# Antibody design against a Perkinsus bromodomain protein

The target is a bromodomain-containing protein from Perkinsus: MPDWERNEYRRLIQRICRHHKDVVEPFINPVPKNVPRYYDVISTPMDIGMIREKLDSFAYASRAEFEGDVRQMLSNAYLYNSPGEYVFERALEFHDLFNEQMNNTVAAVLEKAVQEEEAVMKTKRRRKA

The starting antibody Fv, numbered sequentially along each chain: VH: EVKLVESGGGLVQPGGSLTLSCATSGFYFIDVPMYWVRQTPEKRLEWVAYIFQPVDIIYYSDAVKGRFTISRDNAKNTLFLQMSRLKSEDTAVYYCARNFLGALRYWGQGTSVTVSS VL: DVVMTQTPLSLPVSLGDQASISCRSSQSQLDSDGYFYRHWYLQKPGQSPKLLIYKVSNRASGVPDRFSGSGSGTDFTLKISRVEAEDLGVYFCSQSSSGFPTTFGGGTKLEIK

Predicted complex (target, then binder):
Amino acid sequence: MPDWERNEYRRLIQRICRHHKDVVEPFINPVPKNVPRYYDVISTPMDIGMIREKLDSFAYASRAEFEGDVRQMLSNAYLYNSPGEYVFERALEFHDLFNEQMNNTVAAVLEKAVQEEEAVMKTKRRRKA
Amino acid sequence: EVKLVESGGGLVQPGGSLTLSCATSGFYFIDVPMYWVRQTPEKRLEWVAYIFQPVDIIYYSDAVKGRFTISRDNAKNTLFLQMSRLKSEDTAVYYCARNFLGALRYWGQGTSVTVSS
Amino acid sequence: DVVMTQTPLSLPVSLGDQASISCRSSQSQLDSDGYFYRHWYLQKPGQSPKLLIYKVSNRASGVPDRFSGSGSGTDFTLKISRVEAEDLGVYFCSQSSSGFPTTFGGGTKLEIK
């Protein structure tokens, strides 16, 4: 994953966290170990803190890996909680925001990839001339 | 752009069956709760059915439970409502609707169902 | 299910007037650690409902700032500061207490007197 693409995903997470603090609050940190049966039910814990650390440490090879962790975090919330419960409803709202912002981010990523390809082609033409 | 288009409505006799379709585009269909909501001739809005994948949650209102089945074809981005043992009380315009930030942000144009002898 | 009661059922106005529509729910929601899931929709003749206000006071995208929502507990209000011809139609309040299920008020017809 190019560094500029990774930075787009960091900005996406930052925007959601900055503008929707109530929505993200349940997901900022790992679920506490004292939550009843959580770690018996959830085999792949995931939180925003871990996603941000993985972005910062270049741990994601692709967009699909990044999206997979976000979806894992949300799926954990849907599995452990029920419709109408506080965390379930926050997960639905985060899901909505993520999908909306991801659509905008994909458009920006595709545009930048085209610009880089055009710049590489210009450099090759100059050297051959 | 989010787009929802209902189809399959029509005139049917009491006790009959009908299947409604909702074609969707412009969003991650599998990731969002979807509703069927109906509007009666008296213009009252009533939820009918709810589906949410990825956790296979399906709910029905008491008025339709046991008679209607909500389903989806993820490959075709299509939501369905199979209606059976139809009653005159089921006469309505049926909308599919998509939840966003706790509210029904996106609605189709509706498809009309008339149950009459 | 939570019952939503709207008043008035019909609201005749002159263009440029302020309009106010009330909605009362059969159950209260505490706002200290959660949200009030109270929403407003407008249905123009021959159209499907359109979201105006979600979670009490948040305007949906493209909704003019002459629309405002307020309230807490069981009592919620939609106000239109200066009614325009495009605002005419039937207004529905709704709730989705804790997200599910969604129930609707009976509607308020905003019409020219």

All structures and effects on binding described here come from computer predictions, not laboratory measurements.

1. What happens with heavy D31Y and light Y37W/S98M? Predicted binding is essentially unchanged, and the starting design remains the parent. In CDR-H1, tyrosine gives up the aspartate's salt bridge to target R71 and only grazes H95. In CDR-L1, tryptophan rests against target E93 but loses the tyrosine's hydrogen bonds to R90 and E93. Light position 98 still just brushes target G84. New contacts elsewhere, from heavy G26 to target N103 and heavy Y28 to target E67 and M102, may offset the losses.

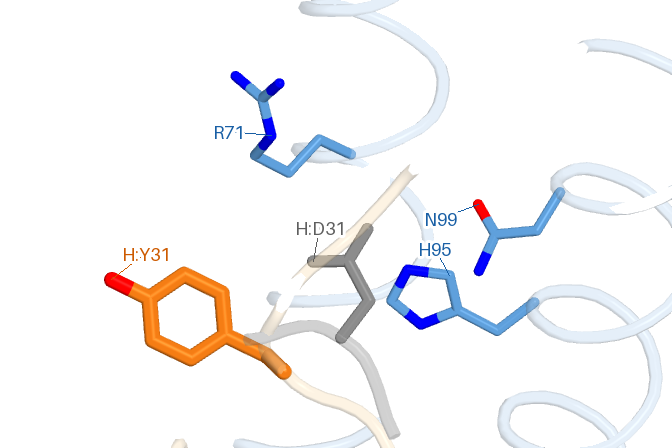
Heavy D31Y beside target R71, H95 and N99, with the old side chain in gray, the new one in orange and target residues in blue. Only one of the repeated predictions is pictured each time, with dashes for its possible hydrogen bonds; the text counts only contacts that most of the models share.

2. How does heavy Y28N with light K55N/S98D fare? It underperforms badly in silico, and the model cannot place the antibody with confidence. In the parent, heavy Y28 and light S98 hardly reach the target, whereas light K55 in CDR-L2 forms a salt bridge with target E93. Neutral asparagine cannot replace that charge, a plausible cause, though the three substitutions cannot be separated.

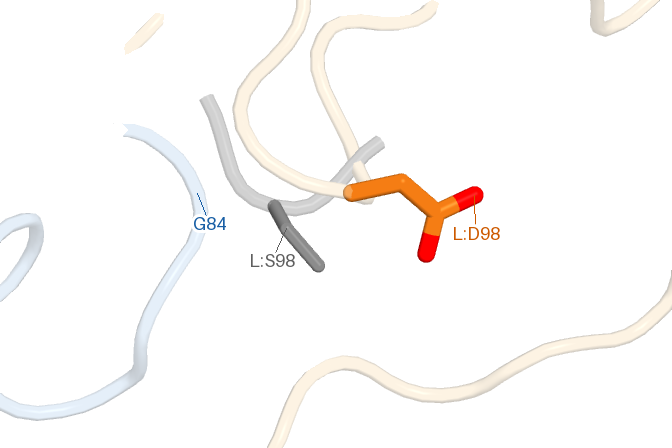
Light S98D near target G84, with the variant overlaid on the parent's pose.

3. What about heavy D31T/L101K with light Y35K? Predicted affinity is far lower, with no reliable pose. Threonine removes the charge that pairs with target R71. Lysine replaces a CDR-H3 leucine that lies against target E93 and L97. Light Y35, which hydrogen-bonds to target D22 and leans on R90, becomes a positive residue that could repel that arginine. Any of these might contribute.

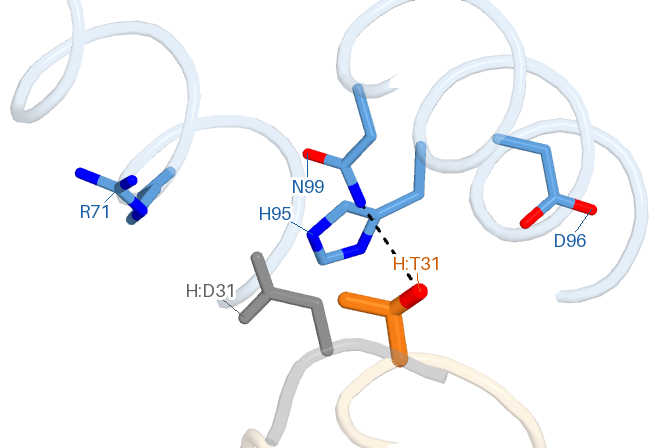
Heavy D31T with target R71, H95, D96 and N99.

4. What comes of pairing heavy D31G with light S98M? Predicted binding is weaker, and the pose is uncertain. Glycine has no side chain to offer target R71 or H95. The CDR-L3 methionine also appeared in step 1 without a net penalty, so suspicion falls on the glycine. Step 1 lost the same salt bridge, but had new contacts that may have compensated.

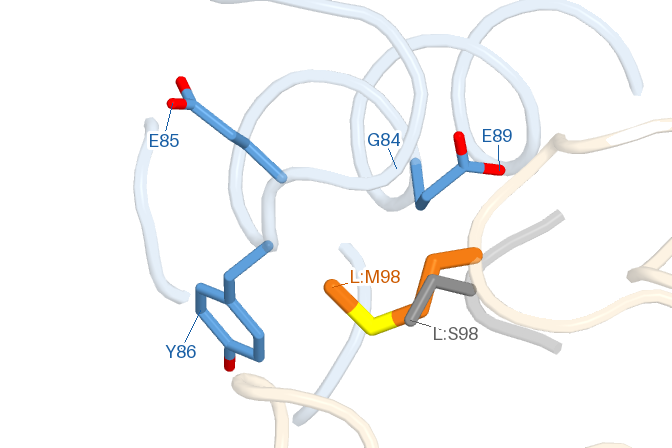
Light S98M with target G84, E85, Y86 and E89.

5. Does heavy D31E with light F36S change the picture? The pair outperforms the parent in silico and becomes the new parent. Glutamate keeps the salt bridge to target R71 and the packing against H95, and adds a hydrogen bond to that histidine. Its extra methylene probably helps it reach both helical residues. Light position 36 has no consistent target contact before or after, so the contacts point to glutamate, although it is not tested alone.

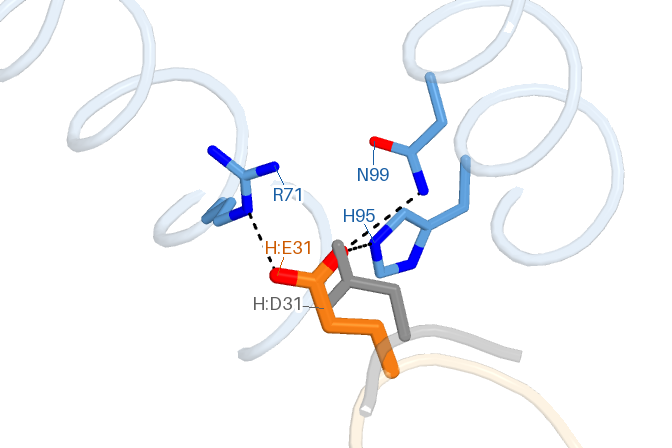
Heavy D31E beside target R71, H95 and N99.

6. What does heavy E31D/F52Y do? Predicted affinity drops sharply, and no dependable pose emerges. Position 31 reverts to aspartate, which the starting design accommodated, so the reversion alone seems unlikely to explain so large a fall. Heavy F52 in CDR-H2 sits against target Y78, F88 and L92. Tyrosine's hydroxyl may be too bulky or too polar for this hydrophobic patch.

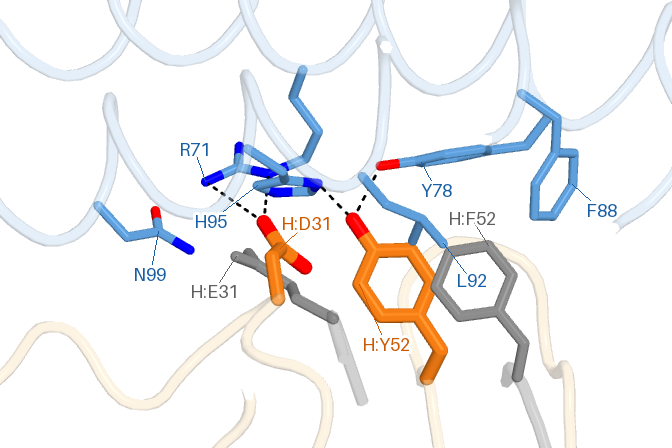
Heavy F52Y and E31D with target R71, Y78, F88, L92, H95 and N99.

7. How about heavy G102L with light S32R? The variant ties with the parent in silico, so neither substitution is kept. The CDR-H3 glycine scarcely meets target E93, while leucine lies against E89, L92 and E93. The CDR-L1 arginine reaches target Y86, where serine had no stable contact. The contacts do not explain why this added packing brings no gain.

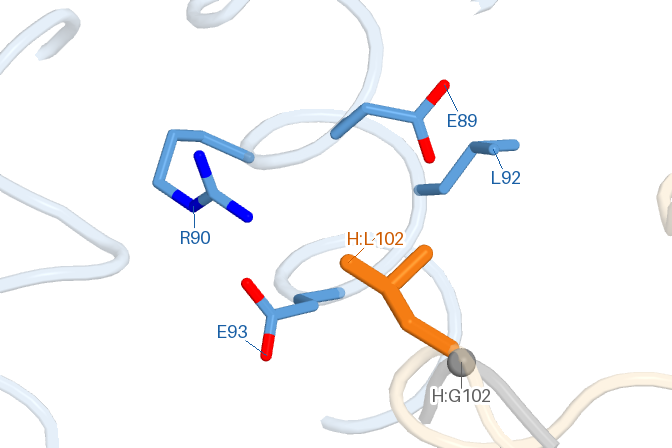
Heavy G102L among target E89, R90, L92 and E93.

8. What follows from heavy L101M with light Y37D/G99R? Predicted binding weakens and the pose shifts. Methionine retains leucine's packing on target E93 and L97 and the backbone hydrogen bond to D96, but no longer packs against D96. Light D37 loses the hydrogen bond to target R90 and puts a negative charge near E93, a likely source of repulsion. Light R99 finds no lasting partner where glycine brushed target E89. Heavy R105 gains a salt bridge to target E100, evidently too little to compensate.

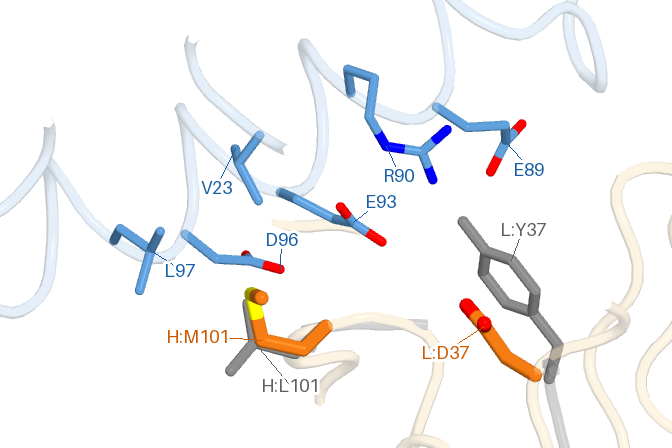
Heavy L101M and light Y37D with target V23, E89, R90, E93, D96 and L97.

9. Where does heavy F100K with light D33I/K55H lead? Predicted affinity is much lower, and the model settles on no convincing complex. The light substitutions remove the charges behind two salt bridges, light D33 to target R90 and light K55 to target E93, since histidine is mostly neutral. Heavy F100 rests on target D96. Lysine might seem a natural partner for that acid, but it sacrifices the ring's broad surface, and its own effect is unresolved here.

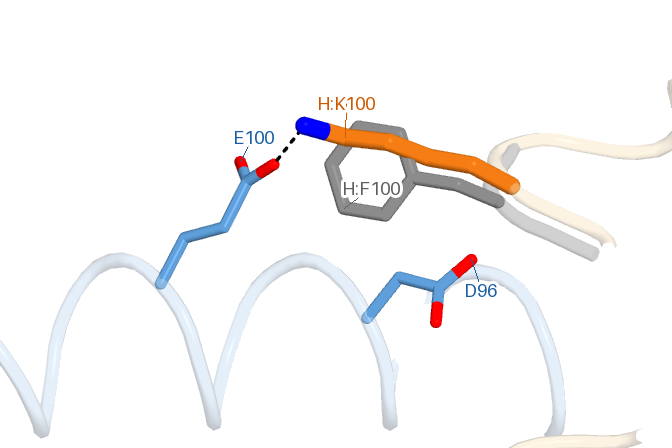
Heavy F100K near target D96 and E100.

10. What is the effect of heavy F52P with light G99L? The variant underperforms by a wide margin in silico, without a trustworthy pose. Proline is nonpolar, but probably cannot span target Y78, F88 and L92 as phenylalanine does, and it constrains the backbone. Leucine also adds bulk to CDR-L3 near target E89, so the cause may be shared.

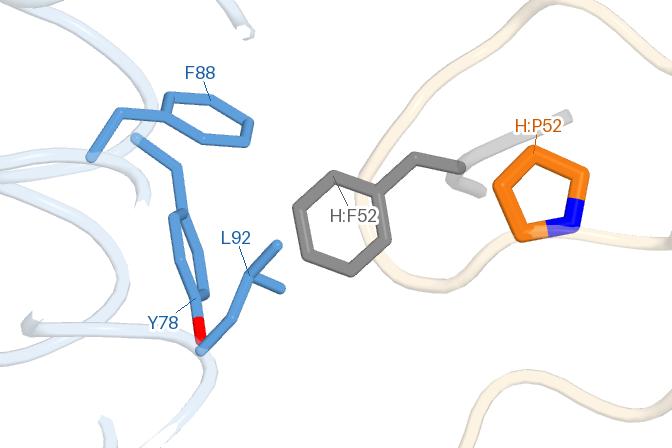
Heavy F52P with target Y78, F88 and L92.

11. How does heavy F52N/V55E/L101K compare? Predicted binding is far weaker, and the antibody's placement is uncertain. Three hydrophobic side chains become polar or charged: heavy F52 and V55, which both touch target Y78, and heavy L101, which covers target E93, D96 and L97. Lost nonpolar packing and the cost of burying polar groups are reasonable explanations.

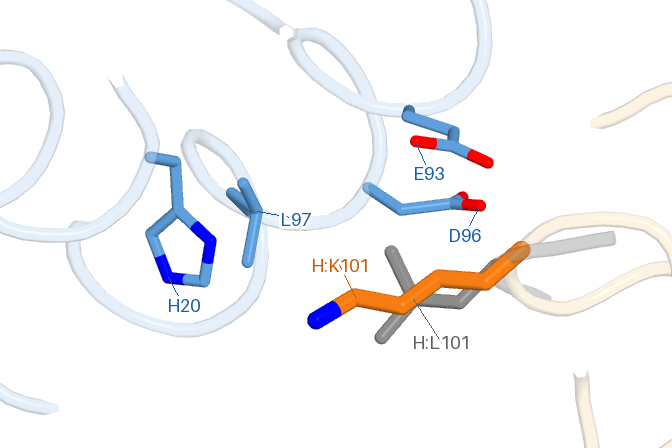
Heavy L101K with target H20, E93, D96 and L97, overlaid on the parent's pose.

12. And heavy E31L/P33D with light Y35A? Predicted affinity falls steeply, leaving no credible pose. Leucine cannot make glutamate's polar bonds to target R71 and H95. Aspartate brings a charge to where heavy P33 meets hydrophobic target L92, and alanine removes the ring that contacts target D22 and R90. Each is a plausible liability.

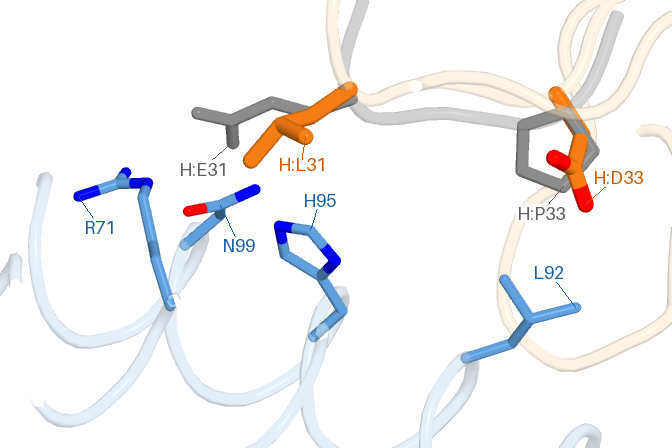
Heavy E31L and P33D with target R71, L92, H95 and N99, overlaid on the parent's pose.

13. What does heavy Y28D/G102L/R105K bring? Predicted binding is stronger, and all three substitutions enter the parent. Leucine packs against target L92 and E93, filling space that glycine left open. Heavy D28 and K105 make no persistent target contact, where their predecessors made only glancing ones, and light K55 gains a salt bridge to target D22. Because G102L brought no net gain alongside light S32R in step 7, the leucine cannot take sole credit.

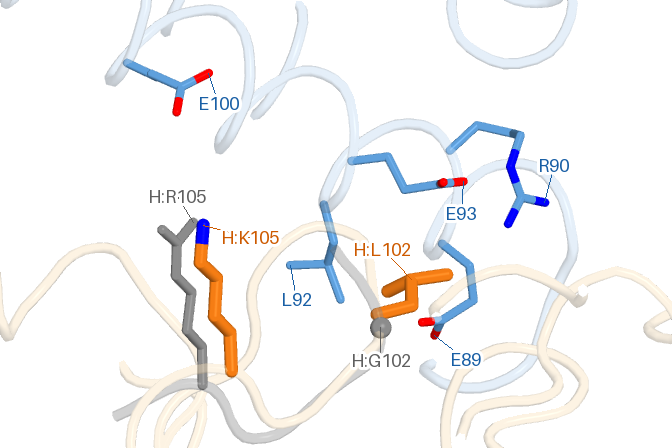
Heavy G102L and R105K with target E89, R90, L92, E93 and E100.

14. What results from heavy P33V/I57L/N99A? Predicted affinity is much higher, and the trio is carried forward. Valine preserves proline's contact with target L92. In CDR-H2, leucine touches both target P83, in a loop, and F88, where the parent's isoleucine touched only P83. Alanine, like asparagine, merely skims target D96. Light D33 gains packing on target Y86, while heavy F52 and V55 lose contact with target F88, and heavy R98 loses a salt bridge to target D96. A better hydrophobic fit is possible, but these exchanges do not explain the size of the gain.

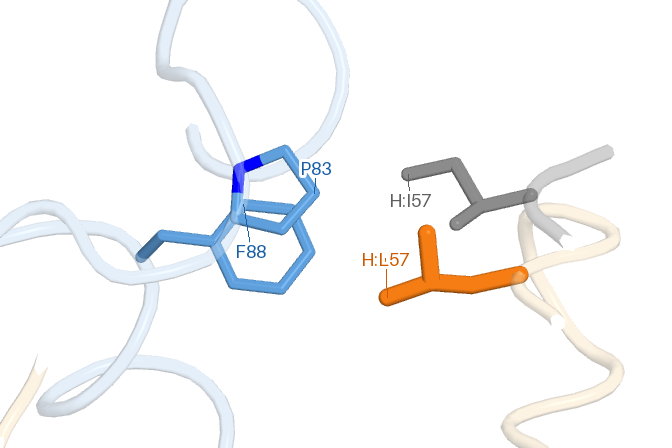
Heavy I57L beside target P83 and F88.

The best design overall comes from step 14 and carries heavy Y28D/D31E/P33V/I57L/N99A/G102L/R105K and light F36S. It far outperforms the starting design in silico, with a confidently modelled interface.

Its sequence is: VH: EVKLVESGGGLVQPGGSLTLSCATSGFDFIEVVMYWVRQTPEKRLEWVAYIFQPVDLIYYSDAVKGRFTISRDNAKNTLFLQMSRLKSEDTAVYYCARAFLLALKYWGQGTSVTVSS VL: DVVMTQTPLSLPVSLGDQASISCRSSQSQLDSDGYSYRHWYLQKPGQSPKLLIYKVSNRASGVPDRFSGSGSGTDFTLKISRVEAEDLGVYFCSQSSSGFPTTFGGGTKLEIK

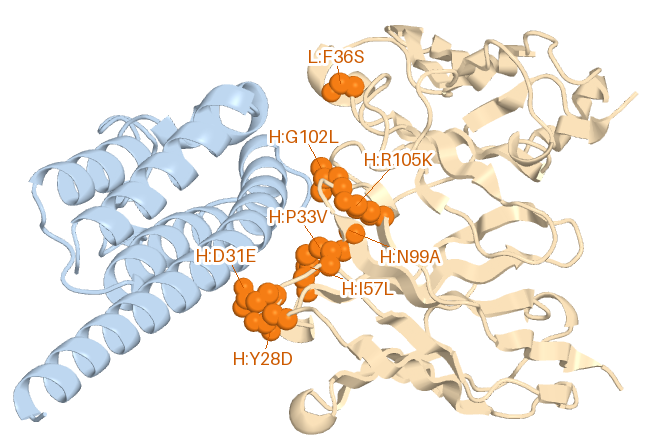
The final complex, with the target in pale blue, the antibody in pale orange and side chains that differ from the start as orange spheres.

What does this target want from a binder? The predictions favor nonpolar side chains over target Y78, P83, F88 and L92, supplied by heavy V33, F52, V55 and L57. They also favor heavy F100, L101 and L102 along the helix from target L92 to E100, with the heavy L101 backbone hydrogen-bonded to target D96. Although that stretch is acidic, every variant with lysine at heavy 100 or 101 fares poorly.

Around this core, the favored polar partners are glutamate at heavy 31 for target R71 and H95, tyrosine at light 37 for target R90 and E93, and lysine at light 55 for target D22 and E93. Light D33 against target Y86 and light S98, bonded to the target G84 backbone, complete the interface. The predictions argue against replacing heavy F52, even with tyrosine, adding charge to the hydrophobic patch, placing an acid beside target E93, or neutralizing light K55. Since every step combines substitutions, these preferences for individual positions remain inferences.